The target was RNA 2',3'-cyclic phosphodiesterase from *Bartonella*, and the binder was a minibinder of 63 residues.

Target sequence, possibly one domain of the protein: MLRLFSAIQIPQRTTEELISLQNGLPKAQWINPKNFHVTLSFFGEVEDSIADELIHAFNTIKCPPFALHPVNFKILGSATAPHSLVVRIEPCEILSSLHEKIQRIRSYLGLTPDETLFTPHITLARLLDVKPEDLSLYLSSRSSLSLAPFEVDRFVLLLSENPSSDALYVVKGSWPLQA

Starting binder sequence: GDDDDDDDDDDDDDFVEAIQTFGRLLKGGNPKAIMDYFDKVANSPKYSPLTVSNLAFLLKKAQ

Predicted structure:
Amino acid sequence: MLRLFSAIQIPQRTTEELISLQNGLPKAQWINPKNFHVTLSFFGEVEDSIADELIHAFNTIKCPPFALHPVNFKILGSATAPHSLVVRIEPCEILSSLHEKIQRIRSYLGLTPDETLFTPHITLARLLDVKPEDLSLYLSSRSSLSLAPFEVDRFVLLLSENPSSDALYVVKGSWPLQA
Amino acid sequence: GDDDDDDDDDDDDDFVEAIQTFGRLLKGGNPKAIMDYFDKVANSPKYSPLTVSNLAFLLKKAQ
């Protein structure tokens, strides 16, 4: 069984900008910058044969390169139980189309339906032990983000071996986007 | 999974917006603008009690 998701990895310049935000929040569990990504689809635990079918099917995806614009902070979870500090991605039609193509492959392979709304973002931290007051101070000093748009020229399939580990995600496949 | 994707609760978006807006108002230093915004948030059913309590915390911290 392999725990897989498809994603867009973050280029170095944008990663450096995001790293500059990974401070000033006591007890935040900051995401390892080498693992920064925008999730396209989460497949969960799948058998090796299904992983091979995903890799083969992803070769059929046609999608031109595009740009993404990280915009403002967003807090994931409930108001009384926040779990993640993220940076939201501005709506992008080509990104949504890529997500939909991957979701069609998911359905074709008979994988469990993903009924969640597609809300693309980059996770900066888990907030399990973070006090609301500290989160408020963090956000109040950062009225909005001034991050540059970044180019996307490929997407990947990532293996998440252990959710409780600091281990890097393993690239199982990479697909260039073509004009 | 990396994410909990069913968190499109308007209250969470309202929380970040209120905190950042109040942060800017506090930096601007206009007492009337600060208190007018605080009162708007405190008297609106759109915002949770947690949002109001955090604005109060920020106001106290700025004094």

Whether a substitution strengthened or weakened binding was predicted by computation, as were all the structures, and no measurement has confirmed either.

The first step combined D4G with Q20F in the starting design, which served as the first parent. D4, in the binder's acidic N-terminal loop, had no lasting contact with the target. Q20, on helix 1, hydrogen-bonded to the target's N72 and to the backbone of R142, and also lay against S143. The double mutant scored far below the parent in predicted binding, and the starting design was kept. The model gave no reliable placement for either new residue. Phenylalanine has no side-chain group that can hydrogen-bond, which may have contributed, but the pair was never separated.

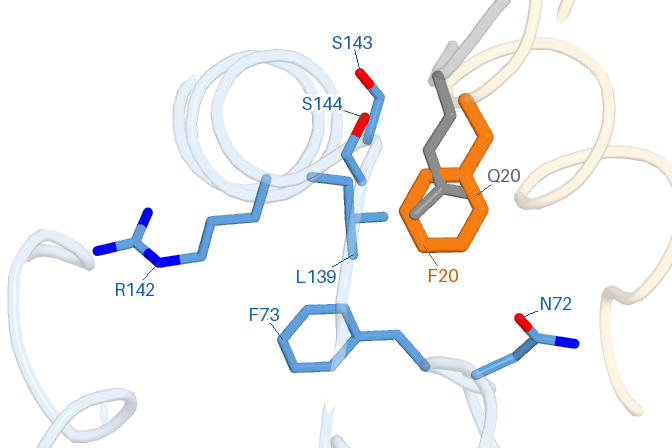
Close-up of Q20F, with the old side chain in gray, the new one in orange and the target's residues, including N72, R142 and S143, in blue. The close-ups each come from a single predicted structure, whose polar contacts are dashed; the description keeps to bonds found in a majority of the models.

The next step paired G1M with L58N, again in the starting design. G1 made only slight contact with the target's R3 and F42, whereas L58, on helix 3, sat against S136, L137 and S140. Predicted binding scored below the parent, so neither substitution was retained. The binder shifted in its pose: M1 now rested on F42, D4 formed a salt bridge with R126, F15 reached A79 and L50 reached T80. N58 hydrogen-bonded to S136 but no longer touched L137 or S140. A short polar amide probably replaces leucine poorly beside L137, although G1M could also have played a part.

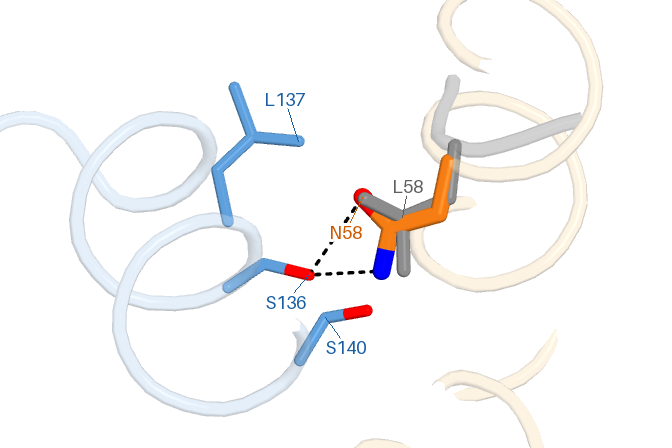
Close-up of L58N beside the target's S136, L137 and S140.

D7L and I19V were then introduced together. D7, in the N-terminal loop, had no steady partner on the target, while I19, on helix 1, packed against S136, L139 and S140. The predicted score was about level with the parent's, and the starting design remained in place. V19 kept all three of the isoleucine's contacts, and L7 found H83. Elsewhere, D2 gained contact with F42 and Q20 with L139, but Q20 lost its hydrogen bond to N72. Valine is only slightly smaller than isoleucine and equally nonpolar, which may be why this surface accepted the exchange.

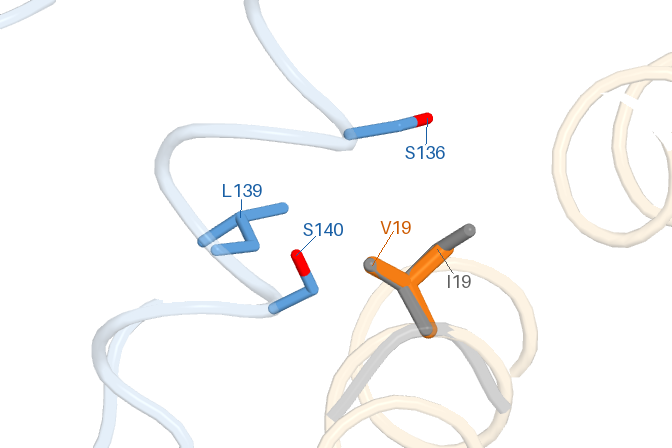
Close-up of I19V beside the target's S136, L139 and S140.

The following step made a single substitution, G1S, at the N-terminus, where the glycine came only marginally close to R3 and F42. This design scored above the parent in predicted binding and became the new parent. S1 itself had no steady contact with the target, and the binder as a whole had moved in its pose. The listed contacts therefore do not explain the gain; the shift may matter more than anything the serine does directly.

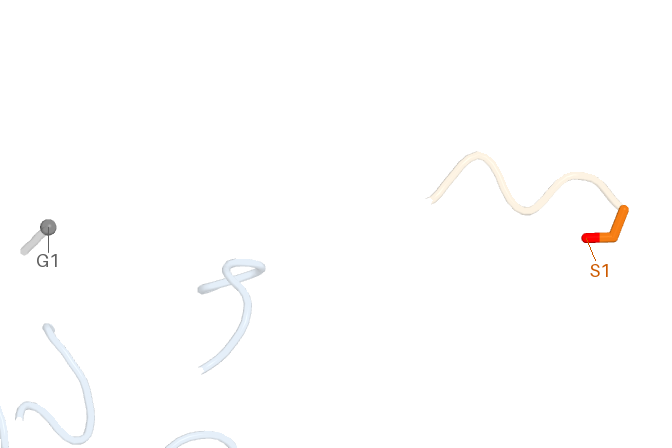
Close-up of G1S, with the old binder laid onto the new pose and no target residue close enough to be drawn.

With S1 in place, D10K was combined with Q20K. D10, near the start of helix 1, had no lasting contact with the target. Q20 still held its hydrogen bonds to N72 and the backbone of R142, along with its contact with S143. The computed score fell far below the parent's, and both substitutions were dropped. No dependable pose emerged for either lysine. At position 20, a long charged side chain is perhaps a poor stand-in for a neutral amide, but D10K changed the charge of the helix at the same time and cannot be excluded as the cause.

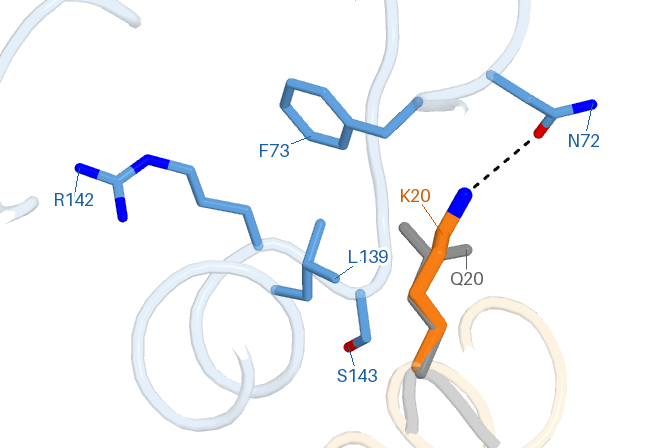
Close-up of Q20K, with the target's N72, F73, L139, R142 and S143.

D12E and L58Q were tried next. D12, on helix 1, lay against I75, on a strand of the target, and L58 covered S136, L137 and S140 from helix 3. Predicted binding again came out far below the parent, which was left unchanged. The model could not place either new side chain with confidence. Glutamine put a polar group where leucine had met L137, a plausible weakness that L58N shared, but the data do not divide the loss between the two positions.

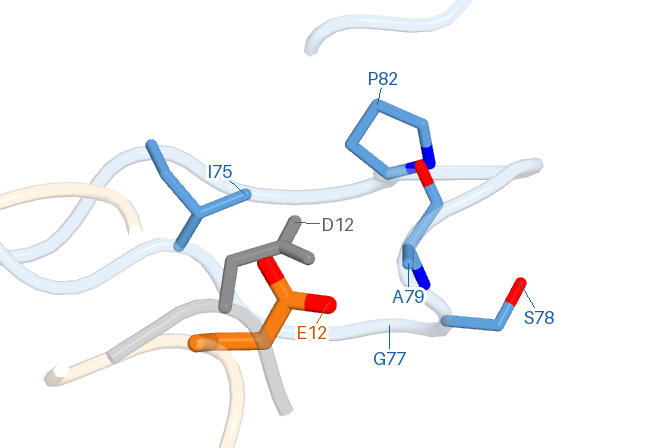
Close-up of D12E, with the target's I75, G77, S78, A79 and P82.

The next step joined F15Y to I19V, both on helix 1. In this parent F15 only grazed S136 and L139, while I19 packed on S136, L139 and S140. The pair scored above the parent in predicted binding and was carried forward. Y15 now packed on L139, and V19 retained all the contacts of the isoleucine. The pose shifted, and N54 lost a hydrogen bond to S136. Tyrosine keeps the aromatic ring of phenylalanine, which suits contact with a leucine, but the benefit cannot be assigned to either substitution alone.

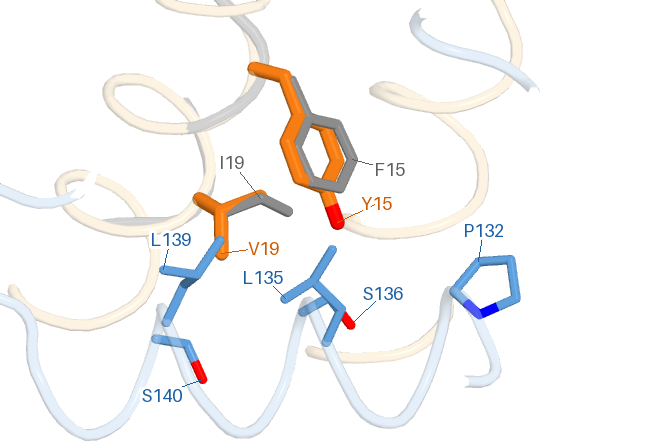
Close-up of F15Y and I19V beside the target's P132, L135, S136, L139 and S140.

D4F was then combined with N54S. In the current parent D4 formed a salt bridge with R126, and N54, on helix 3, packed against S136. The double substitution scored above the parent by prediction and replaced it. F4 lay against F42, as one aromatic ring may against another, while S54 made only passing contact with S136. A salt bridge had been exchanged for a nonpolar contact and helix 3 had given up some of its own, so the contacts do not show clearly why the design improved.

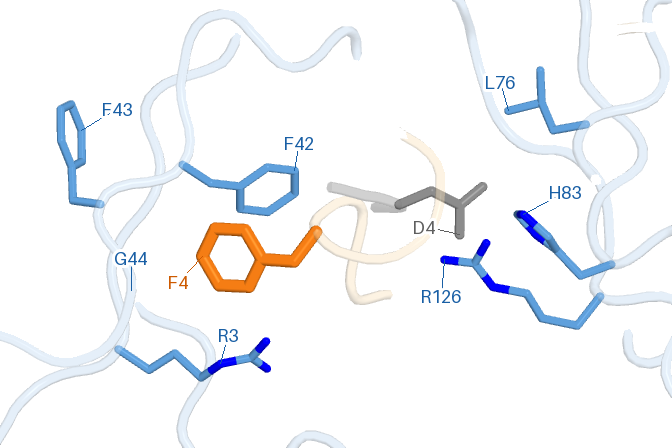
Close-up of D4F, with the target's R3, F42, H83 and R126 among the residues drawn.

Four substitutions followed at once: D10S, Q20W, S48W and L50I. D10 had no steady contact, Q20 kept its bonds to N72 and the R142 backbone and its contact with S143, S48 lightly brushed A79, and L50 packed on P132. The design scored far below the parent in predicted binding and was set aside. Yet new contacts were plentiful. W20 packed on F73, S143 and S144 and hydrogen-bonded to the backbone of L139 and R142; W48 covered A79; I50 touched P82 and P132; S10 came near G77. D13 also gained K74, and Y15 gained I75 and L135. Against these, the N72 bond was gone, R24 no longer packed on S143, and L58 had left L137. The bulk of tryptophan may have disturbed its neighbors, but four simultaneous changes leave the cause open.

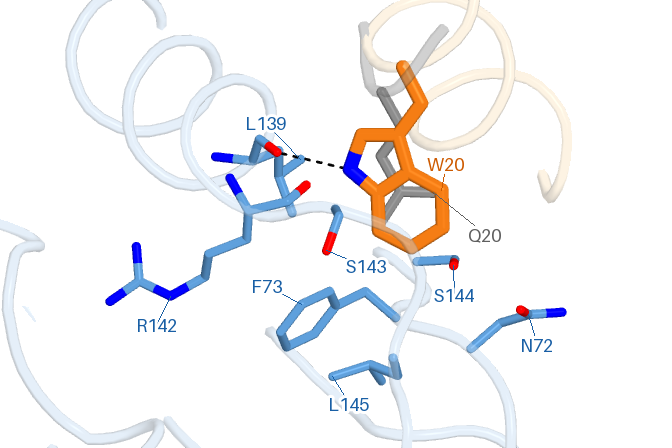
Close-up of Q20W, with the target's N72, F73, L139, R142 and S143 among the residues drawn.

The next group was V16Y, R24Q, K27A and F57Y. On helix 1, V16 packed on F73, R24 hydrogen-bonded to the backbone of S143 and packed on that residue, and K27 skimmed S140, S141 and S143. On helix 3, F57 covered E133 and L137. The predicted score dropped far below the parent's, and none of the four was kept. No trustworthy placement was found for any of them. Glutamine is shorter than arginine and uncharged, so the hold on S143 may have been weakened, but each of the other three could equally be at fault.

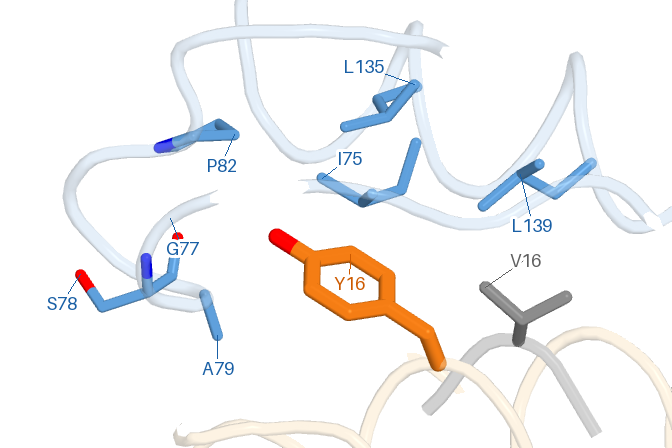
Close-up of V16Y, with the target's I75, G77, S78, A79, P82, L135 and L139.

D8E was tested alone. D8, in the N-terminal loop, had no steady contact with the target. The variant scored about the same as the parent in predicted binding, and the parent was retained. E8 came just within reach of G77, and S1 gained a hydrogen bond with R3. Glutamate preserves the negative charge and adds only a little length, which fits the small effect.

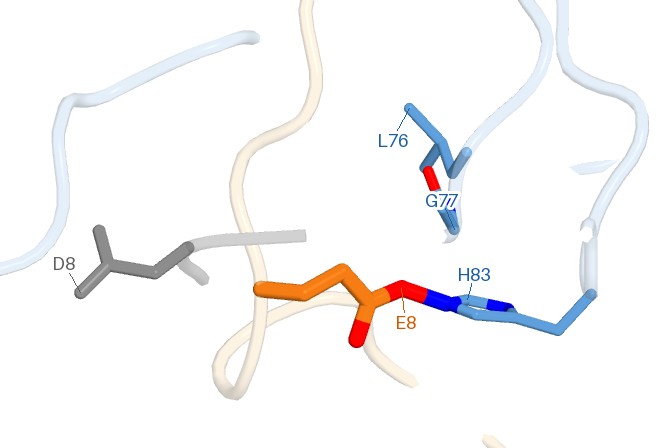
Close-up of D8E, with the target's L76, G77 and H83.

Another set of four brought together F4V, D12A, L50I and K60R. F4 packed on F42, D12 was only loosely in touch with I75, L50 rested on P132, and K60, on helix 3, had no lasting contact. The combination scored above the parent by prediction and became the new parent. A12 packed on I75 and S78, and I50 reached A79 and T80 as well as P132. D11 now packed on A79 and hydrogen-bonded to its backbone, and Y15 also met A79. V4 and R60 had no steady contact, and V16 lost F73. A small, uncharged alanine probably suits the ground beside I75 better than an acid, but the gain belongs to the set as a whole.

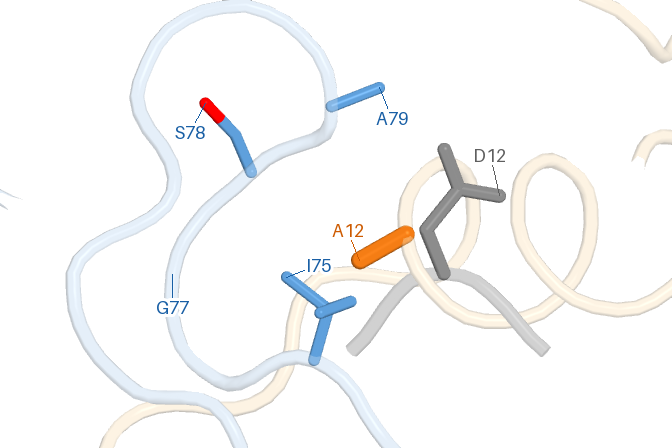
Close-up of D12A, with the target's I75, G77, S78 and A79.

G23T was made by itself in that parent. G23, on helix 1 between Q20 and R24, barely met S140. The single substitution scored far below the parent in predicted binding and was not adopted. T23 both packed on S140 and hydrogen-bonded to it, while D2 hydrogen-bonded to R126 through its backbone and D3 formed a salt bridge with the same arginine. However, Q20 lost its hydrogen bonds to N72 and the backbone of R142, and Y15 lost A79. The added size at position 23 may have pushed the helix out of its best fit.

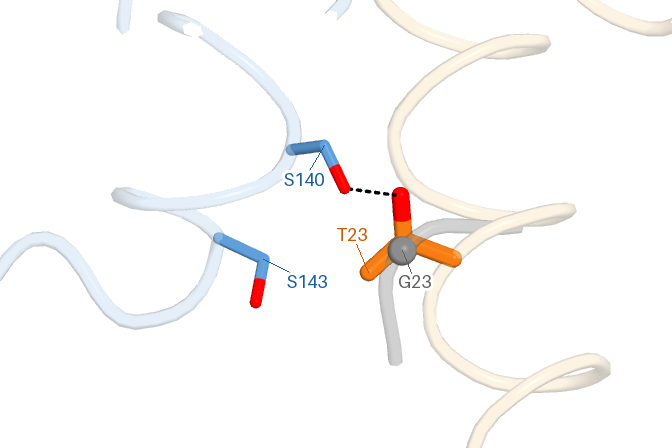
Close-up of G23T beside the target's S140 and S143.

V4I and G23D were introduced next, into the same parent. V4 had no steady target contact, and G23 again sat only lightly against S140. Predicted binding scored far below the parent, and both were discarded. I4 hovered near F42 and R126, and D23 packed on S140. D13 gained contact with K74, V16 with F73, and Y15 a hydrogen bond to the backbone of P132. D11 lost its hydrogen bond to the A79 backbone, A12 lost S78, and Y15 lost A79. As with threonine, a larger residue at position 23 may have been the difficulty, though here V4I was also present.

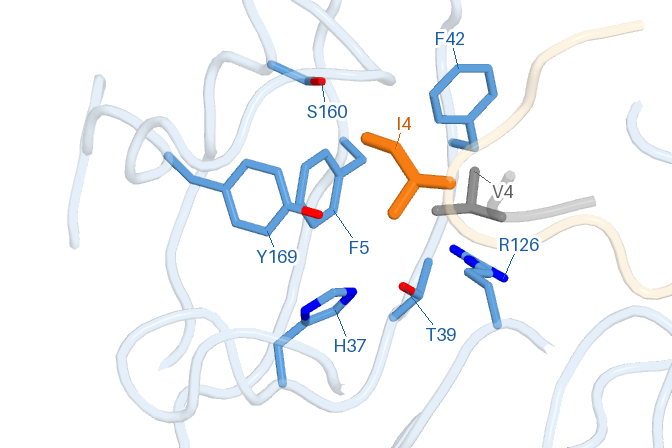
Close-up of V4I, with the target's F42 and R126 among the residues drawn.

D11N was then joined with S54I. D11 packed on A79 and hydrogen-bonded to its backbone, while S54 came only slightly near P132 and S136. The pair scored far below the parent by prediction, and the parent stood. I54 did pack on P132 and S136, but N11 had no steady contact, Y15 lost L135 and I50 lost P132. The bulk of isoleucine may have displaced neighboring contacts, although the loss of the aspartate at position 11 is an equally possible cause.

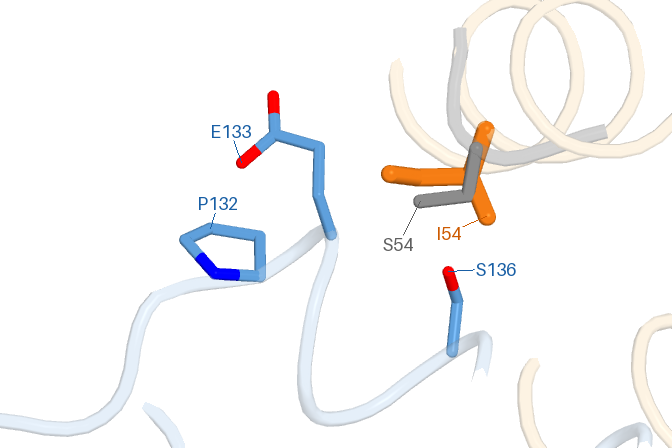
Close-up of S54I beside the target's P132, E133 and S136.

The best design of the series was therefore the parent carrying S1, V4, Y15, V19, S54, A12, I50 and R60, which scored far above the starting design in predicted binding.

Best binder sequence: SDDVDDDDDDDADDYVEAVQTFGRLLKGGNPKAIMDYFDKVANSPKYSPITVSSLAFLLRKAQ

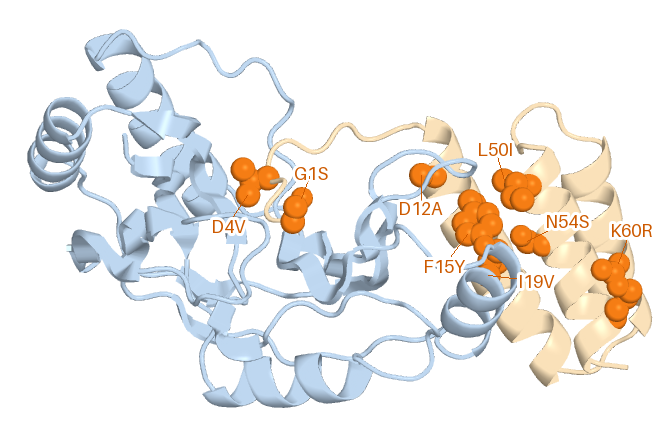
The whole complex, with the target in pale blue, the binder in pale orange and the side chains that differ from the start shown as orange spheres.

Taken together, the predictions favor a binder that meets this target with two helices and an acidic N-terminal stretch. On helix 1, position 20 appears to call for glutamine, which bonds to N72 and the R142 backbone: phenylalanine, lysine and tryptophan all came with large losses, though never alone. Position 23 favors glycine; threonine failed there on its own, and aspartate failed in company. Position 19 accepts a mid-sized nonpolar residue against S136, L139 and S140, and position 15 an aromatic one near A79, L135 and L139. Beside I75 and S78, a small alanine at position 12 is favored over an acid, with the reservation that it arrived in a group.

On helix 3, position 58 favors leucine over S136, L137 and S140, since both polar amides accompanied losses. Isoleucine at position 50 suits A79, T80 and P132 in the best design, but it also appeared in a failed group. Position 54 is best left small, on the weaker evidence of paired substitutions. R24, K27 and F57 are prudently kept, as they were changed only together. In the acidic stretch, D13 pairs with the positive K74 and D11 holds the A79 backbone, so both merit keeping, while position 8 tolerates either acid. The main thing to avoid is judging a substitution by added contacts alone: W20, T23 and I54 all gained some, in designs predicted to bind far less well.